# Designing a nanobody against a bacterial winged helix-turn-helix protein

The target, a bacterial winged helix-turn-helix domain-containing protein: MAHDPQRQIAAYFRKGGRLTVKRAWDMFGTTELRRIVSRLRKGGMDIVSRWVSIETRDGRQQRVKEYSRTDYIVCHVKKNYGQNLLNTV

The starting nanobody, numbered sequentially rather than by an antibody scheme: EVQLQASGGGFVQPGGSLRLSCAASGSISSLNLVGWFRQAPGKEREFVSAIATGGSGRSYYADSVKGRFTISRDNSKNTVYLQMNSLRAEDTATYYCAPYGAFFNPGDPRYWGQGTQVTVSS

Predicted starting complex, target first:
Amino acid sequence: MAHDPQRQIAAYFRKGGRLTVKRAWDMFGTTELRRIVSRLRKGGMDIVSRWVSIETRDGRQQRVKEYSRTDYIVCHVKKNYGQNLLNTV
Amino acid sequence: EVQLQASGGGFVQPGGSLRLSCAASGSISSLNLVGWFRQAPGKEREFVSAIATGGSGRSYYADSVKGRFTISRDNSKNTVYLQMNSLRAEDTATYYCAPYGAFFNPGDPRYWGQGTQVTVSS
């Protein structure tokens, strides 16, 4: 039973999770992802976003915003530049 | 669309220091993150350092530069800095600064302006 979507989403981000509005609804039963992200940012969590394309049920492409912690760049630096990077303090 | 311009390169002897600047045409807090990259002639472009431009300002460094380079930001001036100390010949490259999207779409040429040349030589 979801008790507090904001706490659940914060824990998910700390584990390296990525969320769109749809995934937040599917996983945590909330339509308030943007508001939750705003509150987590004010509380000091380094959350970044980018536009990603998803395929809708009718086969169209739709751009949606995907949220994650800044640490998400670590895997992309490895993938796109062949480098390991060190996290900050 | 916010644009980034790298500057501050030059000639320096090994062991020397330089500070690079990355000036934004608008608010850097809207960019989420700014990264420094470099490319030497005949080599692939590589990651150097990055800083979150919102939130707490978390920073990241390539193994080869950690302890020698320091990234920082001044959001009031919409500028990110790369302080490069203890420079070595292998740091010789064109240095670029680029926004968060460059980490995912490095093939988009619009991320990679003219850059700024750093040459470390005796």

All structures and binding outcomes here were computed, and none was measured experimentally.

## Round 1: N32D, A52G

In the binder, N32 in CDR1 rested against target V48, while A52 in CDR2 grazed target T70. Substituting both was predicted to impair binding, and the starting design remained the baseline. The variant could not be placed reliably, so there were no contacts to explain the loss.

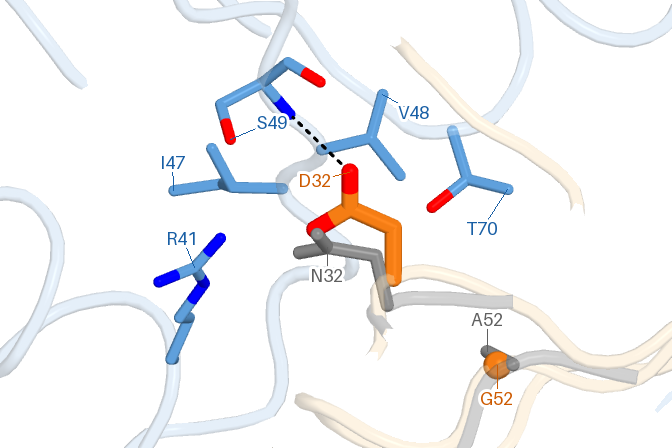
N32D and A52G near target R41, V48 and T70, with old side chains gray, new ones orange and target residues blue. Each close-up shows one of several predicted models, with close polar atoms joined by dashes; only those that persist from model to model count as bonds in the text.

## Round 2: N32S, G54S, Y100E

Besides N32, this round changed G54, which brushed target D46, and Y100 in CDR3, which lay against target V48, S49, R50 and I73. Predicted binding was essentially unchanged, and the baseline stood. S32 hydrogen-bonded to target R41, S54 made only glancing contacts, and E100 touched target V48 and bonded to the S49 backbone. New polar contacts may have offset the lost aromatic packing.

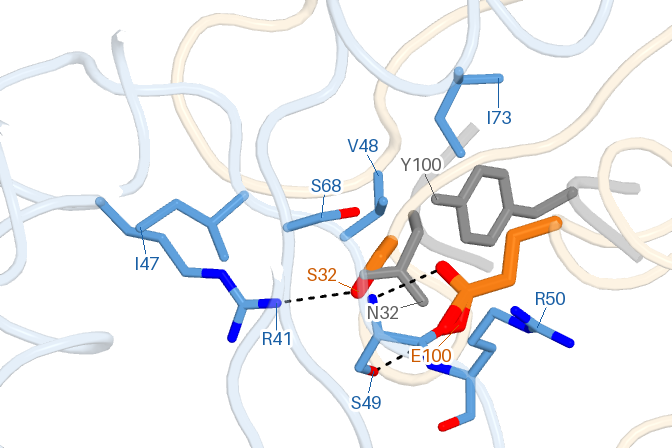
Y100E and N32S with target R41, V48, S49, R50 and I73.

## Round 3: L33I, G54R, Y100E

L33 sat against target T70 and I73, with G54 and Y100 placed as before. This combination came out ahead in the prediction and became the baseline. I33 kept the contact with target I73, R54 reached target V48 despite approaching the like-charged R41, and E100 formed a salt bridge with target R50. Because Y100E also appeared in the neutral round 2, the gain probably involved its new companions.

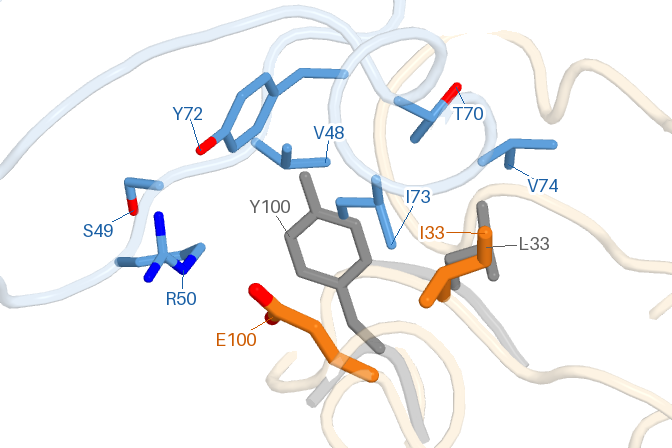
Y100E and L33I with target R50, T70 and I73.

## Round 4: S56G, R58K, F104M

S56 hydrogen-bonded to the target's G44 backbone, R58 formed a salt bridge with target D71, and F104 nestled against target Y72, I73 and H76. The calculation had no real preference, so the baseline was kept. G56 bonded to target G44 through its backbone, K58 preserved the salt bridge, and M104 covered the same three residues. Each replacement apparently did much of the old job.

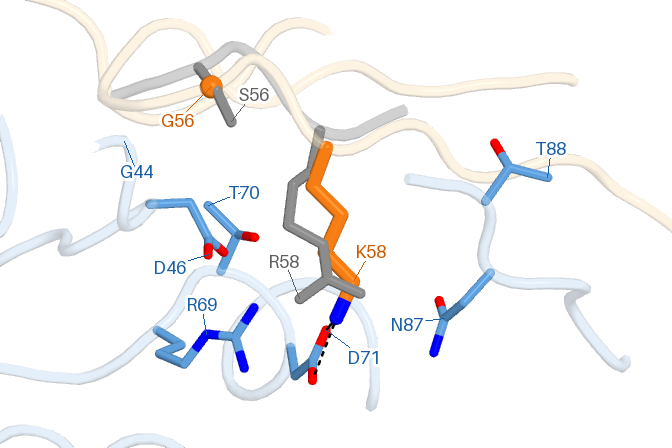
R58K and S56G with target G44, D46, R69 and D71.

## Round 5: A52G

In the baseline, A52 packed against target T70. Removing its methyl group was predicted to improve binding, and G52 was carried forward. The glycine only skimmed target T70, so added contact was not the explanation. Extra room or backbone freedom may have helped CDR2 settle.

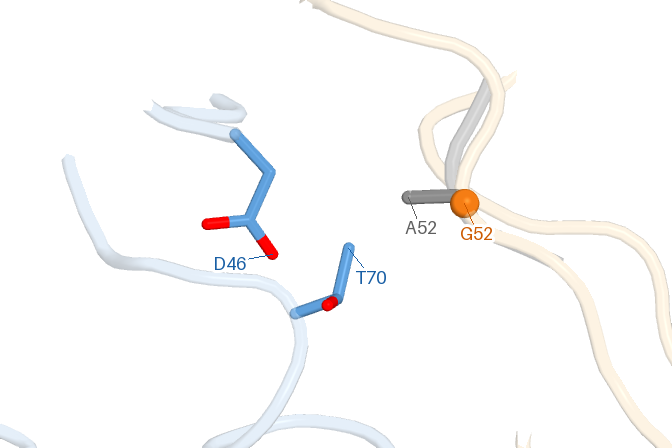
A52G with target D46 and T70.

## Round 6: R58T, F104Y, P106M

R58 now formed salt bridges with target D46 and D71, F104 lay on target Y72, I73 and H76, and P106 touched target N80 and Y81. Predicted binding was much weaker with all three replaced, and the variant was dropped. No dependable pose emerged. Losing the positive charge at 58 was a plausible cause, though either CDR3 substitution could have contributed.

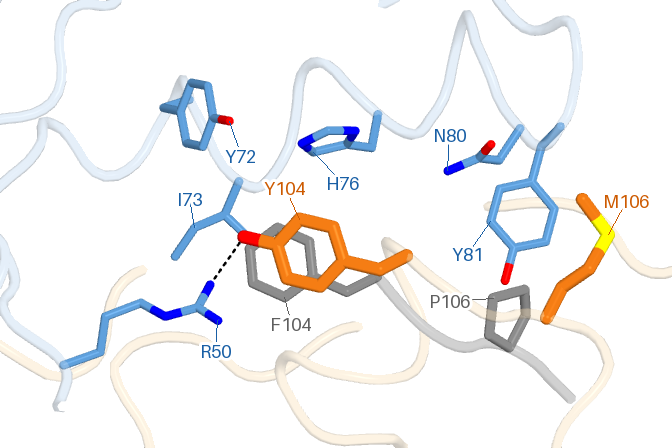
F104Y and P106M with target Y72, I73, H76, N80 and Y81.

## Round 7: R58Y, S59D, E100G

R58 paired with target D46 and D71, S59 shared a backbone hydrogen bond with target T88, and E100 paired with target R50. The calculation strongly disfavored this set, leaving the baseline in place. Y58 merely grazed target R18, outside the usual site, while D59 and G100 found no stable partners. Removing salt bridges from two loops at once probably loosened the binder's hold.

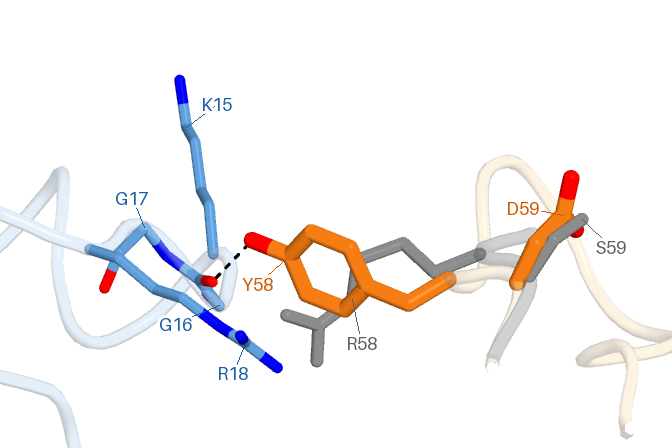
R58Y and S59D near target K15 to R18, with the old binder superimposed on the new pose.

## Round 8: N32D, T53I, P109Y

N32 touched target V48 and bonded to the S49 backbone, whereas T53 and P109 had no lasting target contacts. Predicted binding was stronger, and all three substitutions entered the baseline.

D32 kept the old contacts, adding a salt bridge with target R41 and another hydrogen bond to S49. I53 brushed target D46, Y109 stayed clear, and binder E100 lost its salt bridge. Charge pairing at 32 is an attractive explanation, but N32D also featured in the disfavored round 1, so any benefit probably depended on the surrounding residues.

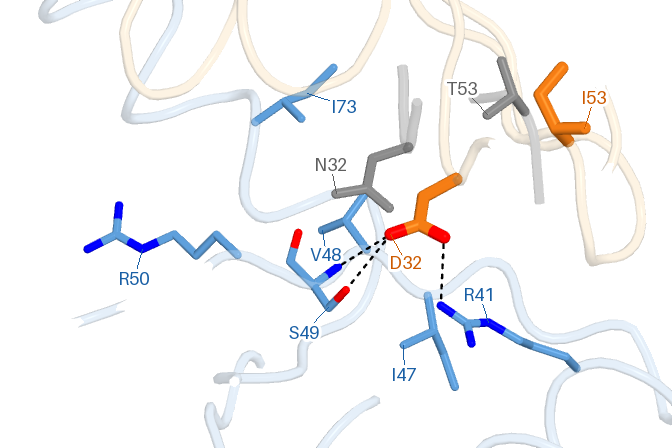
N32D and T53I with target R41, V48 and S49.

## Round 9: I33L, G52S, I53V

I33 rested on target T70 and I73, and both G52 and I53 lightly touched target D46. These small changes were expected to hurt considerably and were discarded. L33 kept the same partners, V53 lost contact, and S52 hydrogen-bonded to target D46. Meanwhile, the backbones of binder G55 and R58 lost their bonds to that aspartate, suggesting a disturbed CDR2.

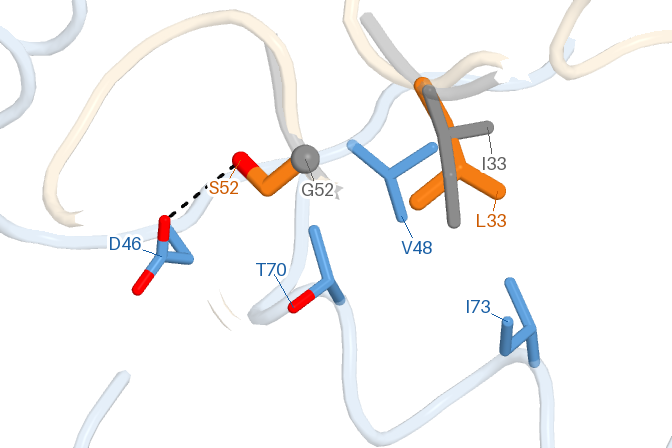
I33L and G52S with target D46, T70 and I73.

## Round 10: G57N, R58G, F104Y

The backbones of G57 and R58 bonded to target D46, and R58 also paired with target D71. F104 contacted target V48, R50, Y72, I73 and H76. The variant came out far behind in the prediction and was not kept. The pose shifted: N57 had no steady partner, G58 grazed target N87, and Y104 retained only target H76. Weakening two anchors together may have let the binder slide.

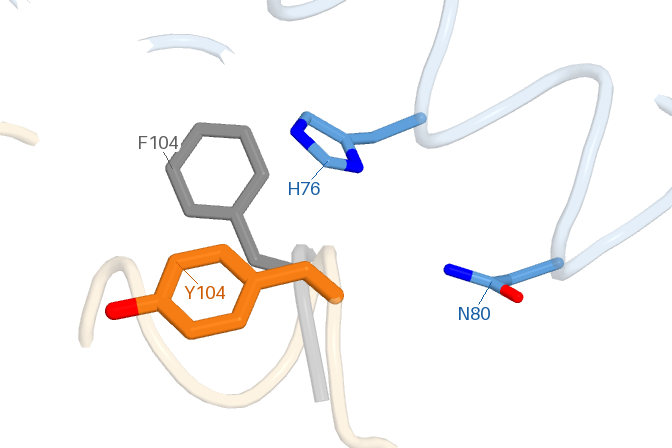
F104Y with target H76 and N80, the old binder overlaid on the new pose.

## Round 11: R54D, G57L, R58W

R54 leaned on target R41, while G57 and R58 held target D46 and R58 bridged to D71. Replacing them was predicted to impair binding severely, so the baseline stayed. The modelled placement was too uncertain to interpret. Aspartate might seem a natural partner for target R41, but any benefit was perhaps swamped by bulky, uncharged residues at 57 and 58.

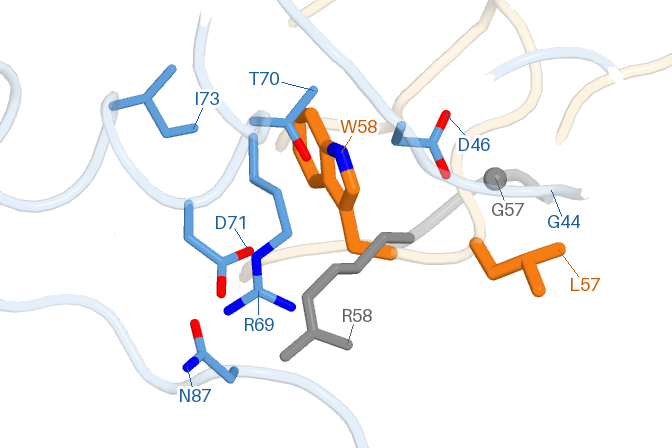
R58W and G57L near target D46, R69 and D71, with the variant placed on the earlier design's pose.

## Round 12: G52S, I53V

These substitutions from round 9 returned without I33L, again replacing two residues that skimmed target D46. Predicted binding was much weaker, and the pair was rejected, showing that the earlier loss did not require I33L. Once more, S52 bonded to target D46, V53 lost contact, and binder G55 lost its backbone bond. Serine may have competed with the loop for the aspartate, although I53V could not be ruled out.

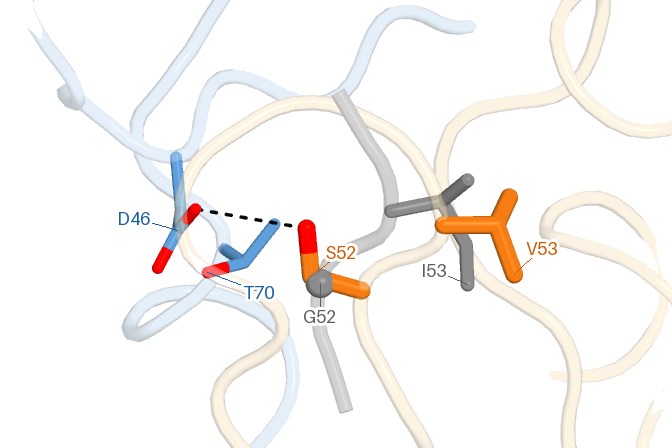
G52S and I53V with target D46 and T70.

## Round 13: D32N, I33L, R54G

Three positions reverted to their starting residues. D32 had paired with target R41, I33 had covered target T70 and I73, and R54 had packed against target R41. The reversal was heavily disfavored by the calculation, and the baseline held. N32 traded the salt bridge for a hydrogen bond and lost its bonds to target S49, L33 added target V48, and G54 made only faint contacts. A looser grip around target R41 and S49 probably contributed.

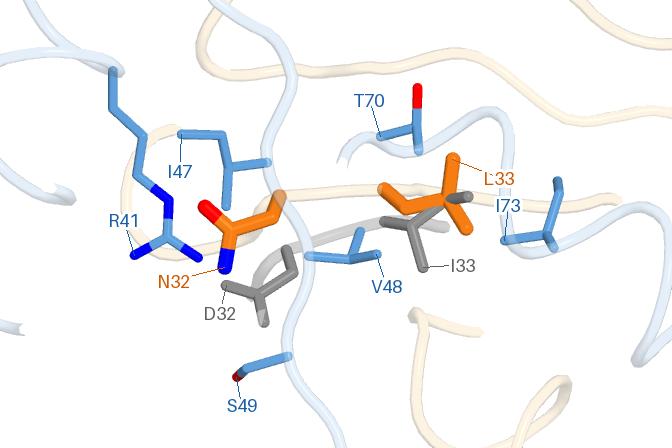
D32N and I33L with target R41, V48, S49, T70 and I73.

## Round 14: G52F, R54M

G52 hardly touched target D46, and R54 lay against the like-charged target R41. The two substitutions were expected to hurt badly and were set aside. M54 kept the packing without the repulsion, and F52 reached target D46, V48 and T70. However, binder G55 and S56 lost backbone bonds to target D46 and G44. The ring probably crowded the loop, consistent with glycine beating alanine in round 5.

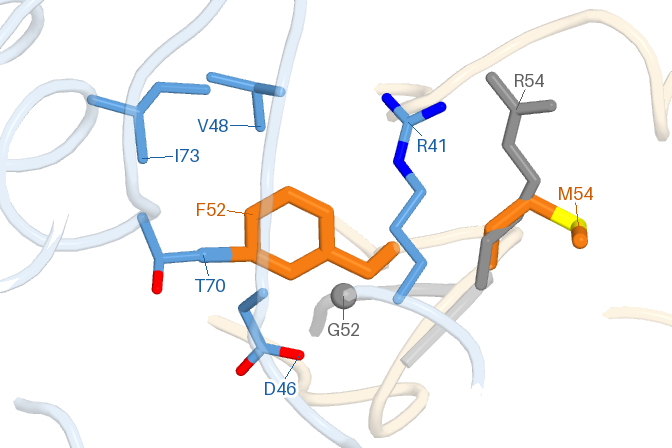
G52F and R54M with target R41, D46, V48 and T70.

## Round 15: R54L, G55D, R58S

R54 touched target R41, the G55 backbone bonded to target D46, and R58 engaged target D46 and D71. In the prediction this variant fell far behind the baseline, which was retained. The binder moved: D55 paired with target R18, L54 grazed target R23 and I54, and S58 had no stable contact. Making CDR2 more negative likely suited the acidic D46 and D71 patch poorly.

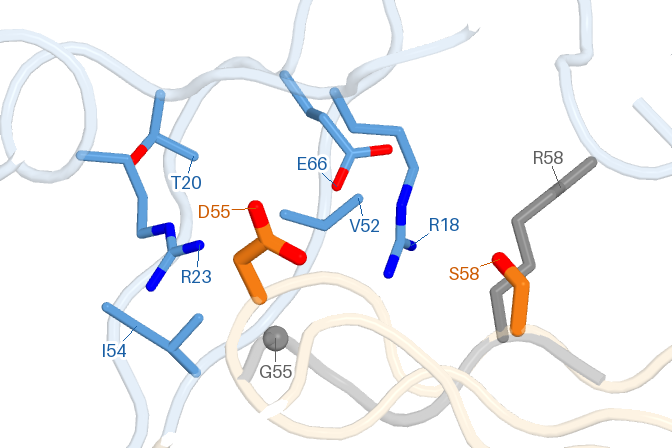
R58S and G55D near target R18 and R23, with the old binder superimposed on the new pose.

## Round 16: I53V, G55Y, R58S

I53 brushed target D46, G55 and R58 bonded to it through their backbones, and R58 paired with target D71. Predicted binding was far weaker, so none of these was adopted. V53 lost contact, Y55 packed on target R41, and S58 bonded to target D46 but no longer reached D71. Binder S56, G57 and Y60 each lost a hydrogen bond too, suggesting that the disruption spread along the loop.

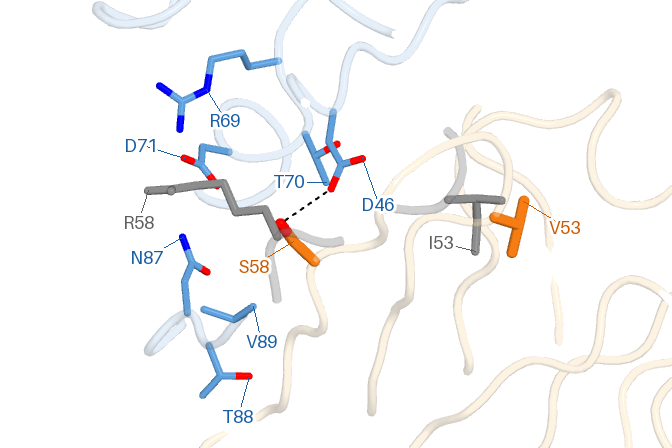
R58S and I53V with target D46, R69 and D71.

## Round 17: L31I, G101A

Neither L31 in CDR1 nor G101 in CDR3 had a steady target contact. The calculation favored this pair, which became the baseline. The new residues also stayed off the target. Binder Y60 gained target V74 but lost L85, and binder S56 and S59 each lost a hydrogen bond. These contacts did not explain the gain, though subtle loop shaping might.

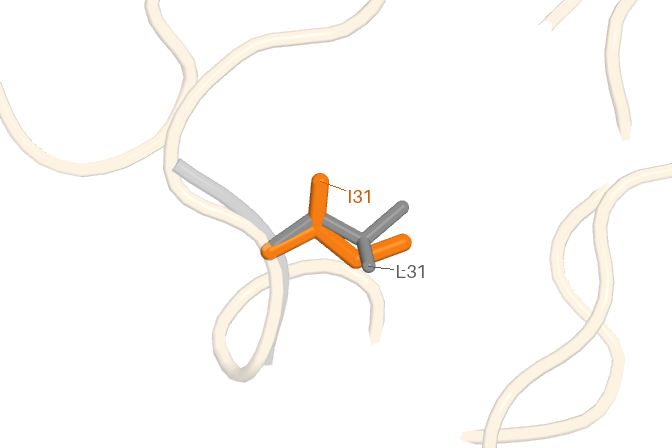
L31I, with no target residue near enough to be drawn.

## What the predictions favor for this target

The best design was the round 17 variant, predicted to bind far better than the start, with a confidently modelled interface. It carried L31I, N32D, L33I, A52G, T53I, G54R, Y100E, G101A and P109Y.

Its sequence: EVQLQASGGGFVQPGGSLRLSCAASGSISSIDIVGWFRQAPGKEREFVSAIGIRGSGRSYYADSVKGRFTISRDNSKNTVYLQMNSLRAEDTATYYCAPEAAFFNPGDYRYWGQGTQVTVSS

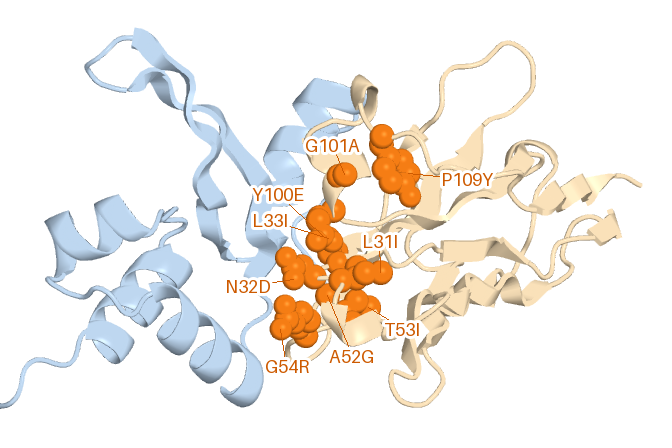
The final complex, with the target pale blue, the binder pale orange and side chains differing from the start as orange spheres.

The predictions favor a positive residue at binder position 58, facing target D71. Lysine was tolerated, whereas every variant lacking the charge fared much worse, although each carried other substitutions. They also favor a compact CDR2, with glycine at 52 and residues 55 to 58 offering their backbone to target G44 and D46. A52G was the only substitution tested alone.

The favored designs covered the target helix from T70 to Y81 with hydrophobic side chains: binder I33, F37, F47, Y60, F103, F104 and P106. Y60 also hydrogen-bonded to target T70 and D71, and methionine appeared tolerable at 104. Beside the helix, binder D32 and R54 met target R41 in the best combination.

The calculations argue against neutralizing position 58, enlarging the CDR2 glycines, or gaining a side-chain contact at the expense of that loop's backbone hydrogen bonds.